# Nanobody edits against a bacterial STAS/SEC14 domain protein

A tryptophan stands out at the site on this bacterial STAS/SEC14 domain-containing protein. It sits in a helix beside a methionine, and four residues of the starting nanobody's CDR2 gather around it.

Target sequence: MMEVIEDLPDGVVGIASKGRITKADYDKIVIPTIEGALKTHDKISVLFHLEDIEGMELSAMWEDTAFGLKHWSDFKRLALVSDVEWVSGMTAFFGWMIPAEVKTFKEKDVAAAREWVCTGH

Starting nanobody: EVQLVESGGGLVQPGGSLRLSCTTSTSDITFLAMGWYRQAPGKQRELVASITIDGRTKYADSMKGRFTISRDNARNTVFLEMNNLTTEDTAVYYCNAVRLGMLPFGREYWGQGTQVTVSS

This is the structural model for those sequences.
């Protein structure tokens, strides 16, 4: 189940998810939320709170999308909050490749993650 | 279908140099990063070097200073200049390219590999 996180400043979007992440979640929630914010901001920051993630559809993980061509440089800060080690590890691996500040946080540090991702907004 | 094609491998004497190149089958895909991995017999595949679309680089510690990675974004081509080669550099070298997929994750593509052999 994936939801948009409320009460974030303009230019910051938040996505919360539990369990299995699907391509439908990405297409219906992640992409529209990010693209919506980019209509009024040149760069945005994103908070991902990925709790108890048990897996992700391979098609969602490995499929080519137009999203990467369009937005690879449109991020200022990306914060990932998760205690799931494979999620944190993959985020660190790919996060250095985009020109954004990327940090991973444990669940106990969600308040620090929120403060960090909102800095300068 | 994305294909990565390596070239420039071969046999070289210790202390020698090689320049590897890797091209893609298409110019209409933007890759966040391109790079080189290697696998010696009986060992796991390991990072050699990677370079992002905006020119930031990452090198394995043992290769820093001897190897130089560069890329030509217009041609979707990545290069690896390898200097002062030793027998420990003998391996199959694989081209790797990464495209942004589901944020914060990426999609990886791999070449078939090119053999580098350092032998007297």

All structures and outcomes here are computed rather than measured, so real binding may differ. Numbering is sequential along each chain, with no antibody scheme. Each mutant is made from the baseline, the best design so far, and compared with it.

## G to A at position 101, P to F at position 104

This CDR3 pair is predicted to impair binding. In the baseline, the backbone of binder G101 hydrogen-bonds to target Y26, and P104 rests on target T91. The mutant cannot be placed reliably, so its contacts offer no explanation, and the starting design stays.

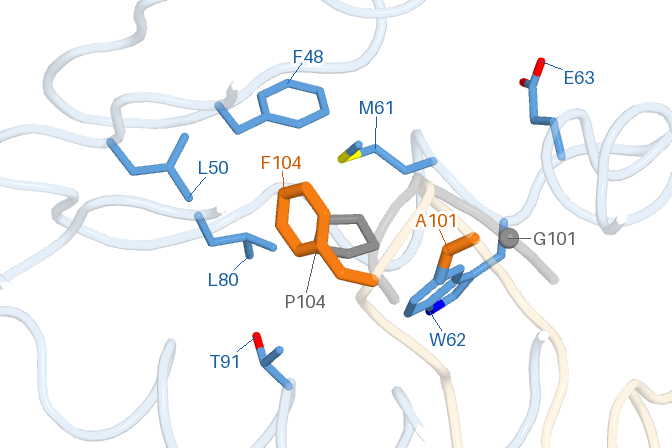
P to F at position 104 and G to A at 101 near target F48, W62 and T91, with old side chains gray, new ones orange and target residues blue. The close-ups each come from a single predicted structure, whose polar contacts are dashed; the discussion ignores those that don't recur across predictions.

## D to E at position 28, P to L at position 104

Predicted binding falls sharply, and both edits are dropped. Binder D28 in CDR1 has no stable partner, while P104 touches target T91. That makes the leucine the likelier cause, but there is no dependable mutant structure to confirm it.

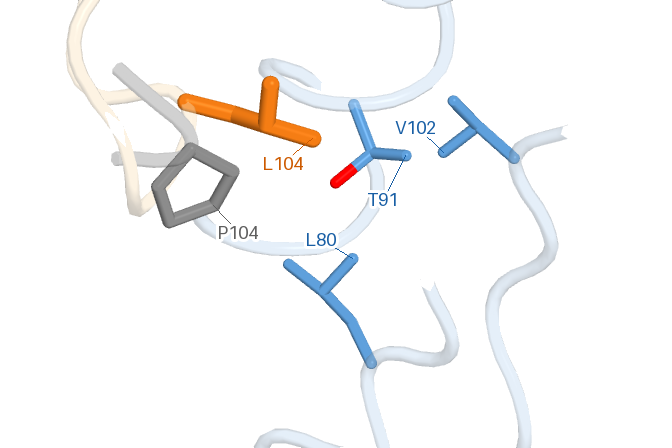
P to L at position 104 beside target L80, T91 and V102.

## D to L at position 28, A to V at position 33, K to W at position 58

These edits are predicted to impair binding severely and are not kept. Binder A33 lies against target M97, and K58 against the neighbouring target tryptophan, W96. Larger side chains may crowd this patch, although the mutant's placement is uncertain.

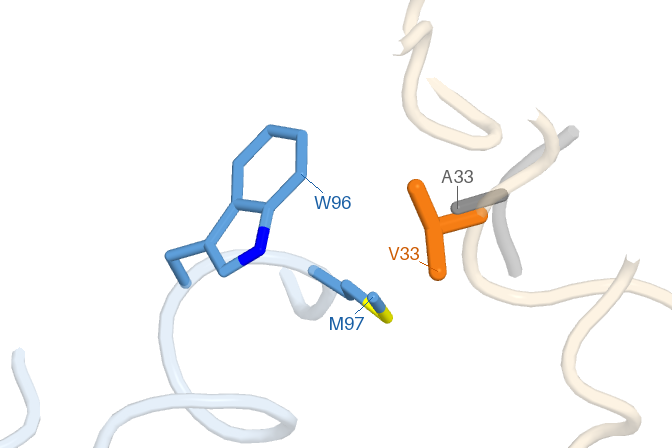
A to V at position 33, overlaid on the baseline pose beside target W96 and M97.

## V to A at position 98, G to D at position 101, R to S at position 107

The mutant is expected to bind less well, so the baseline stands. Binder position 98 trades target F94 and M97 for F93. Position 101 exchanges its hydrogen bond to target Y26 for contact with S59 and W62, and position 107 loses its hold on target W62.

The nanobody also shifts, gaining some contacts but breaking the hydrogen bond from its R56 to the target W96 backbone. The cost may therefore extend beyond CDR3.

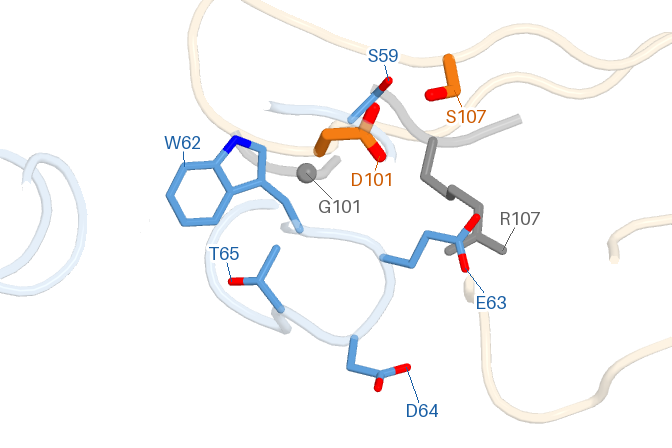
G to D at position 101 and R to S at 107 near target S59 and W62.

## S to T at position 50, Y to G at position 109

A large loss of binding is predicted, and the pair is discarded. Binder S50 meets target W96, whereas Y109 has no consistent contact. Threonine adds a methyl group and glycine could loosen the base of CDR3, but without a trustworthy pose either explanation is conjecture.

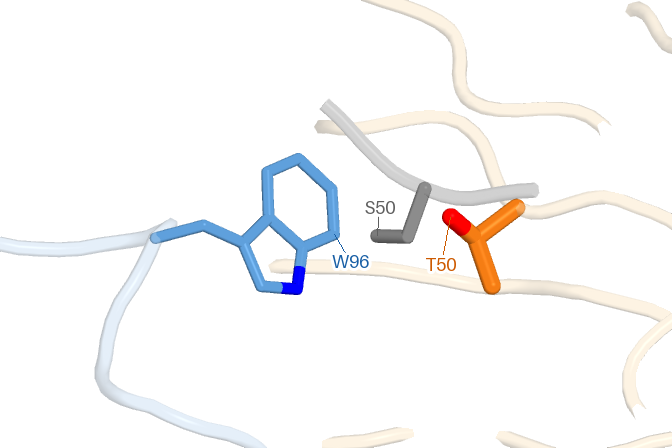
S to T at position 50 beside target W96.

## T to N at position 30, I to Y at position 53

Predicted binding is essentially unchanged, and the baseline is retained. Binder position 30 still touches target L69, and position 53 still lies on target W72. Both contacts appear to tolerate some change in side-chain shape.

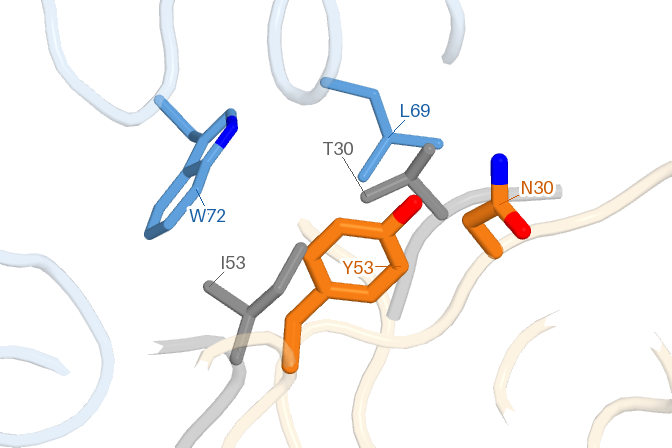
I to Y at position 53 and T to N at 30 with target L69 and W72.

## I to V at position 51, P to F at position 104, E to Q at position 108

This combination is predicted to improve binding and becomes the baseline. Where proline met target T91, binder F104 now reaches target F48, F67, F75 and L78, a hydrophobic cluster well suited to an aromatic ring. Binder Q108 keeps target F93 and adds F94, while V51 only grazes target W96. Nearby, binder M102 gains a backbone hydrogen bond with target M61.

The ring is a tempting explanation, but the same edit fared poorly alongside alanine at position 101. Its value seems to depend on the surrounding sequence.

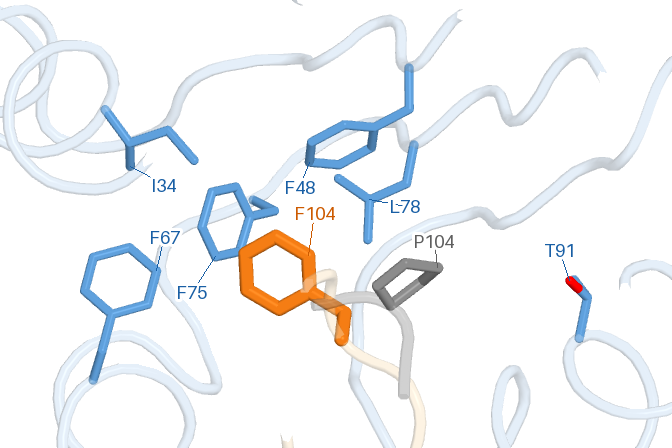
P to F at position 104 among target F48, F67, F75 and L78.

## L to I at position 32, L to R at position 100, F to L at position 105

Modelled binding deteriorates greatly, and none of these edits carries forward. In the baseline, L32 touches target M97 and I98, L100 sits on target G68, and F105 spans a patch including target M61, W62 and L80. Adding charge and reshaping hydrophobic contacts could each hurt, but no reliable complex emerges.

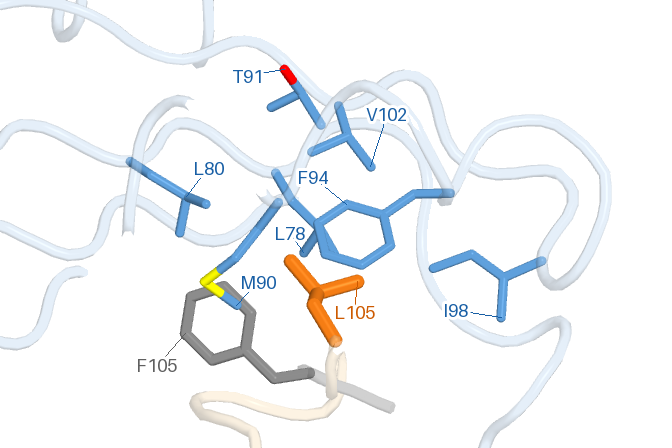
F to L at position 105 near target L80, M90 and F94.

## D to R at position 54, R to S at position 56, L to Y at position 100

The trio is predicted to impair binding heavily and is set aside. Binder D54 contacts target W72, L100 contacts target G68, and R56 hydrogen-bonds to the backbone of target W96 and M97. Serine is probably too short to make those bonds, though the mutant's position is unresolved.

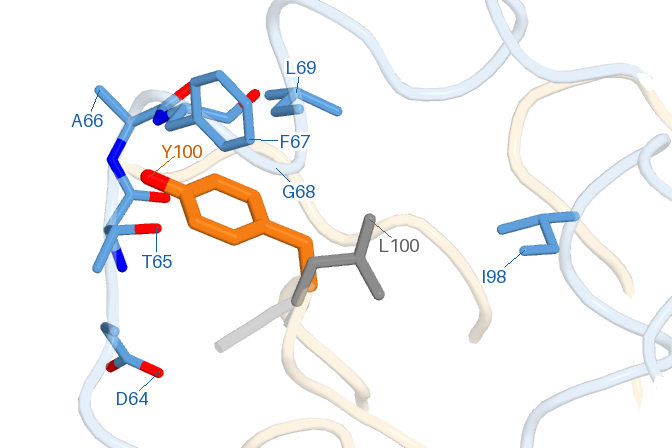
L to Y at position 100, overlaid on the baseline pose near target G68 and L69.

## G to S at position 106, Q to G at position 108

Much weaker binding is expected, leaving the baseline in place. Binder G106 brushes target W62, M90 and F94, and Q108 lies against target F93 and F94. Glycine at position 108 removes the side chain available for that packing, a plausible cost that the uncertain structure cannot confirm.

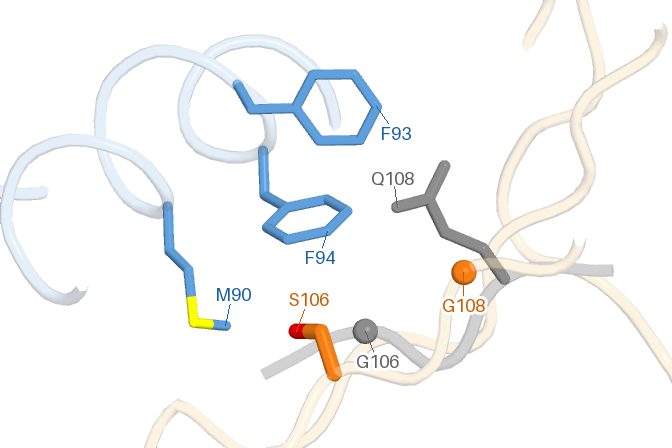
G to S at position 106 and Q to G at 108 near target M90, F93 and F94.

## L to V at position 32, I to N at position 53

Together these edits are predicted to impair binding, and neither is kept. Binder V32 retains target M97 but exchanges I98 for W72. Binder N53 stays on target W72, while F104 loses target F67. A shorter side chain and a more polar one may cover this hydrophobic surface less well.

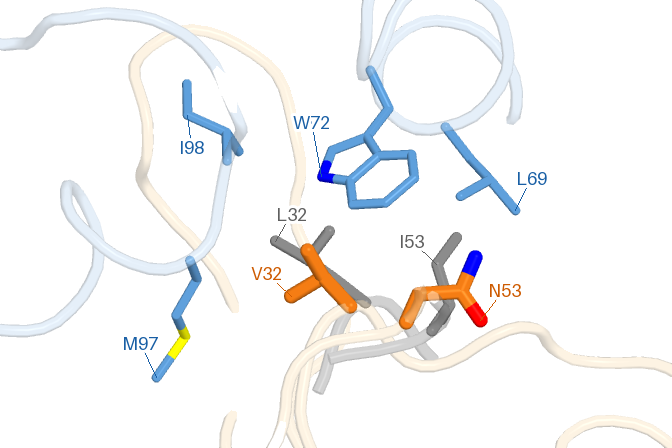
L to V at position 32 and I to N at 53 near target W72, M97 and I98.

## T to S at position 30, I to L at position 53, R to I at position 56

Computed binding drops steeply, and the mutant, which has no credible pose, is rejected. Baseline T30 and I53 touch target L69 and W72, respectively. An isoleucine side chain cannot replace the hydrogen bonds from binder R56 to the target backbone, which may account for part of the loss.

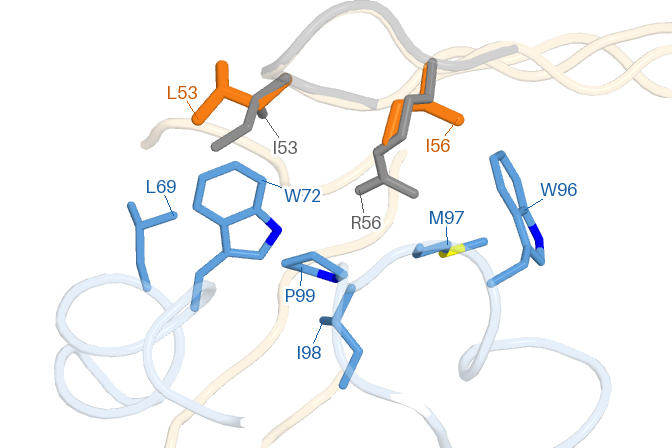
R to I at position 56 and I to L at 53, overlaid on the baseline pose near target W72, W96 and M97.

## G to A at position 101, M to L at position 102, G to F at position 106

Binding is predicted to improve, and all three edits enter the baseline. Binder F106 packs against target M90, F94 and I98, where glycine made only glancing contacts. The backbone of A101 gains a hydrogen bond to target T65. Binder L102 keeps target Y26 and M61, but gives up K23, A60 and the backbone bond to M61.

Covering more hydrophobic surface with the new ring plausibly outweighs those losses, although no edit is tested alone.

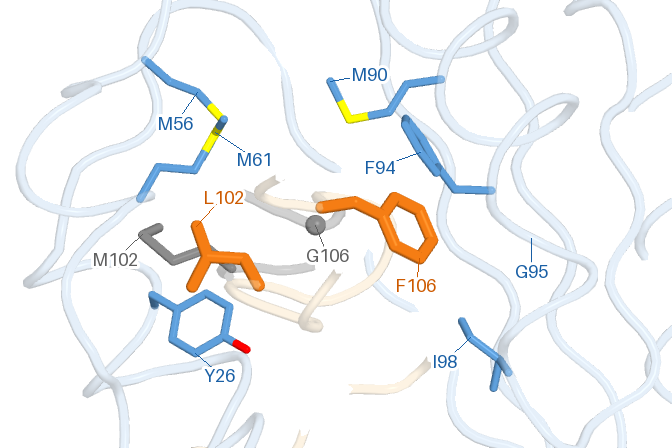
M to L at position 102 and G to F at 106 with target Y26, M61, M90 and F94.

## L to M at position 103, F to L at position 105, F to M at position 106

The prediction is for weaker binding, so the baseline holds. Binder M103 swaps target F67 for I34 and F48, and L105 swaps target V87 for W62. Binder M106 keeps only target F94, losing M90 and I98. Flexible aliphatic chains may fill this region less well than the two rings.

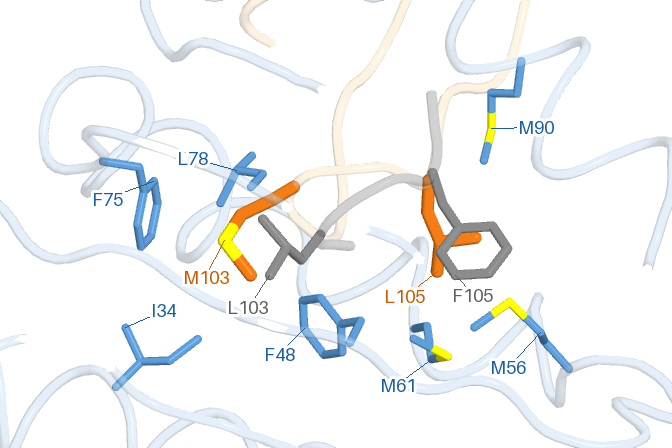
L to M at position 103 and F to L at 105 near target F48, M56 and F75.

## T to I at position 52, L to I at position 103

This pair is predicted to impair binding greatly and is dropped. Binder I52 still meets target W96 and M97, while I103 keeps target V46, F75 and L78 and trades F67 for F48. Such modest contact changes do not explain the size of the loss.

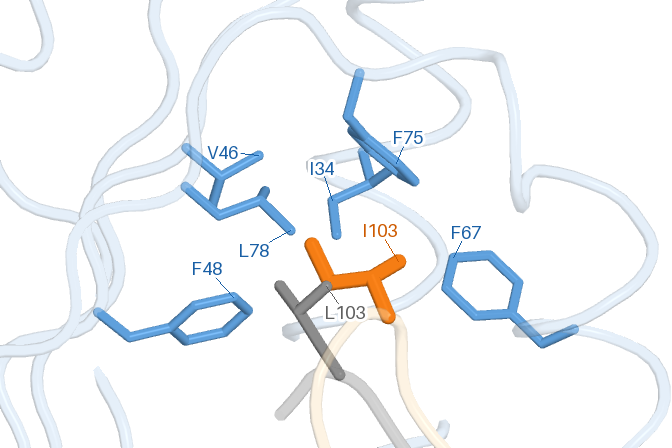
L to I at position 103 among target V46, F48, F67 and F75.

## R to S at position 56, A to W at position 101

Expected binding suffers badly, and the baseline is unchanged. Both original residues hydrogen-bond to the target, R56 to its W96 and M97 and A101 to its T65. Losing the arginine's reach or adding a bulky indole to CDR3 could be responsible, but the modelled complex is too uncertain to tell.

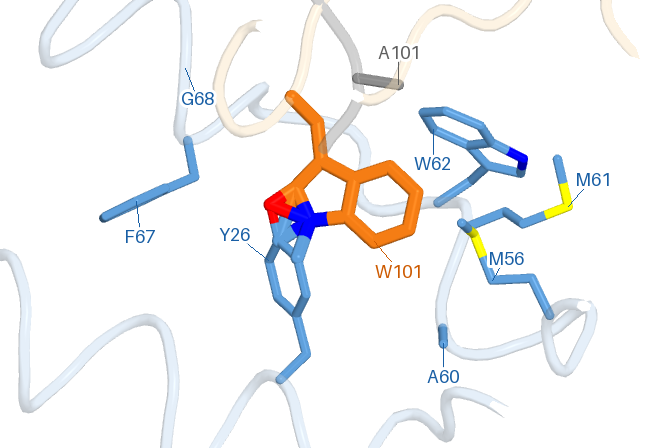
A to W at position 101 near target Y26, W62 and G68.

## T to M at position 52, R to H at position 99, F to V at position 106

Here too the edits are predicted to impair binding strongly, and none is retained. Baseline R99 forms a salt bridge with target D64 and a hydrogen bond to the W62 backbone, which a shorter, mostly neutral histidine is unlikely to preserve. Packing by binder T52 on target W96 and M97, and by F106 around target F94, is also at risk. No convincing pose separates these possibilities.

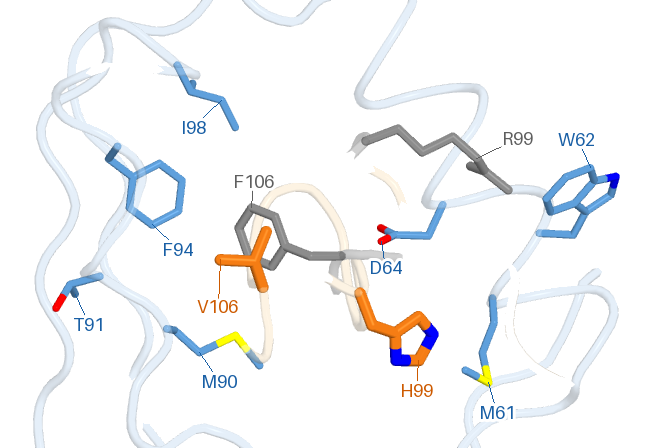
F to V at position 106 and R to H at 99 near target W62, D64 and F94.

## I to L at position 29, F to Y at position 106

The mutant is predicted to improve binding, and both edits are kept. Binder Y106 meets target M90, F94 and I98 just as phenylalanine did, while position 29 loses a faint contact with target L69. The aromatic packing survives, but the contacts do not reveal the source of the gain.

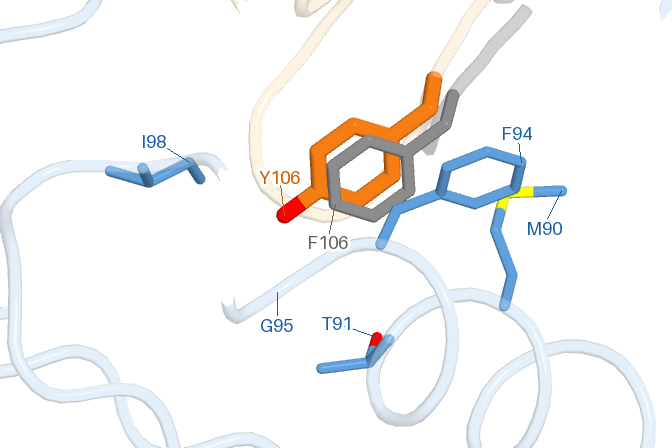
F to Y at position 106 beside target M90, F94 and I98.

## The resulting design

That last mutant is the best overall, with a confidently modelled interface and far better predicted binding than the start. It carries L29, V51, A101, L102, F104, Y106 and Q108.

Final nanobody: EVQLVESGGGLVQPGGSLRLSCTTSTSDLTFLAMGWYRQAPGKQRELVASVTIDGRTKYADSMKGRFTISRDNARNTVFLEMNNLTTEDTAVYYCNAVRLALLFFYRQYWGQGTQVTVSS

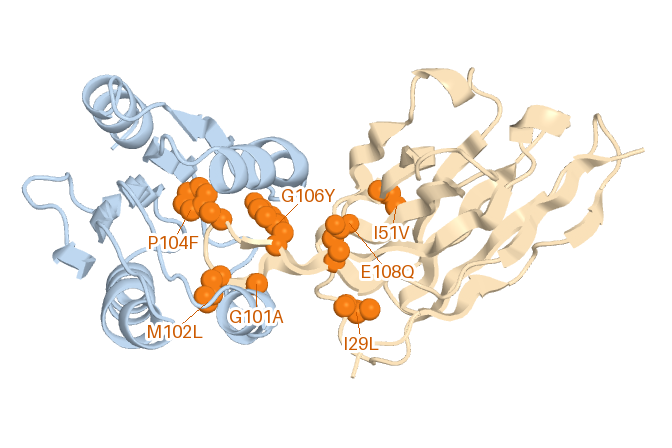
The final complex, with the target pale blue, the binder pale orange and side chains that differ from the start as orange spheres.

## What this target wants

The predictions favor a hydrophobic, aromatic CDR3. Binder L103 and F104 share the target cluster of F48, F67, F75 and L78. Binder F105 meets target Y26, M56 and W86, and a ring at position 106 covers target M90, F94 and I98.

Around target W96 and M97, they favor small binder residues at 33, 50 and 52, leucine at 32, and arginine at 56 to reach the target backbone. Every mutant that replaces R56, T52 or L100 is predicted to bind far worse. Those replacements are best avoided, as is removing the rings at 105 and 106. Because the edits always come in groups, these preferences describe combinations more securely than single residues.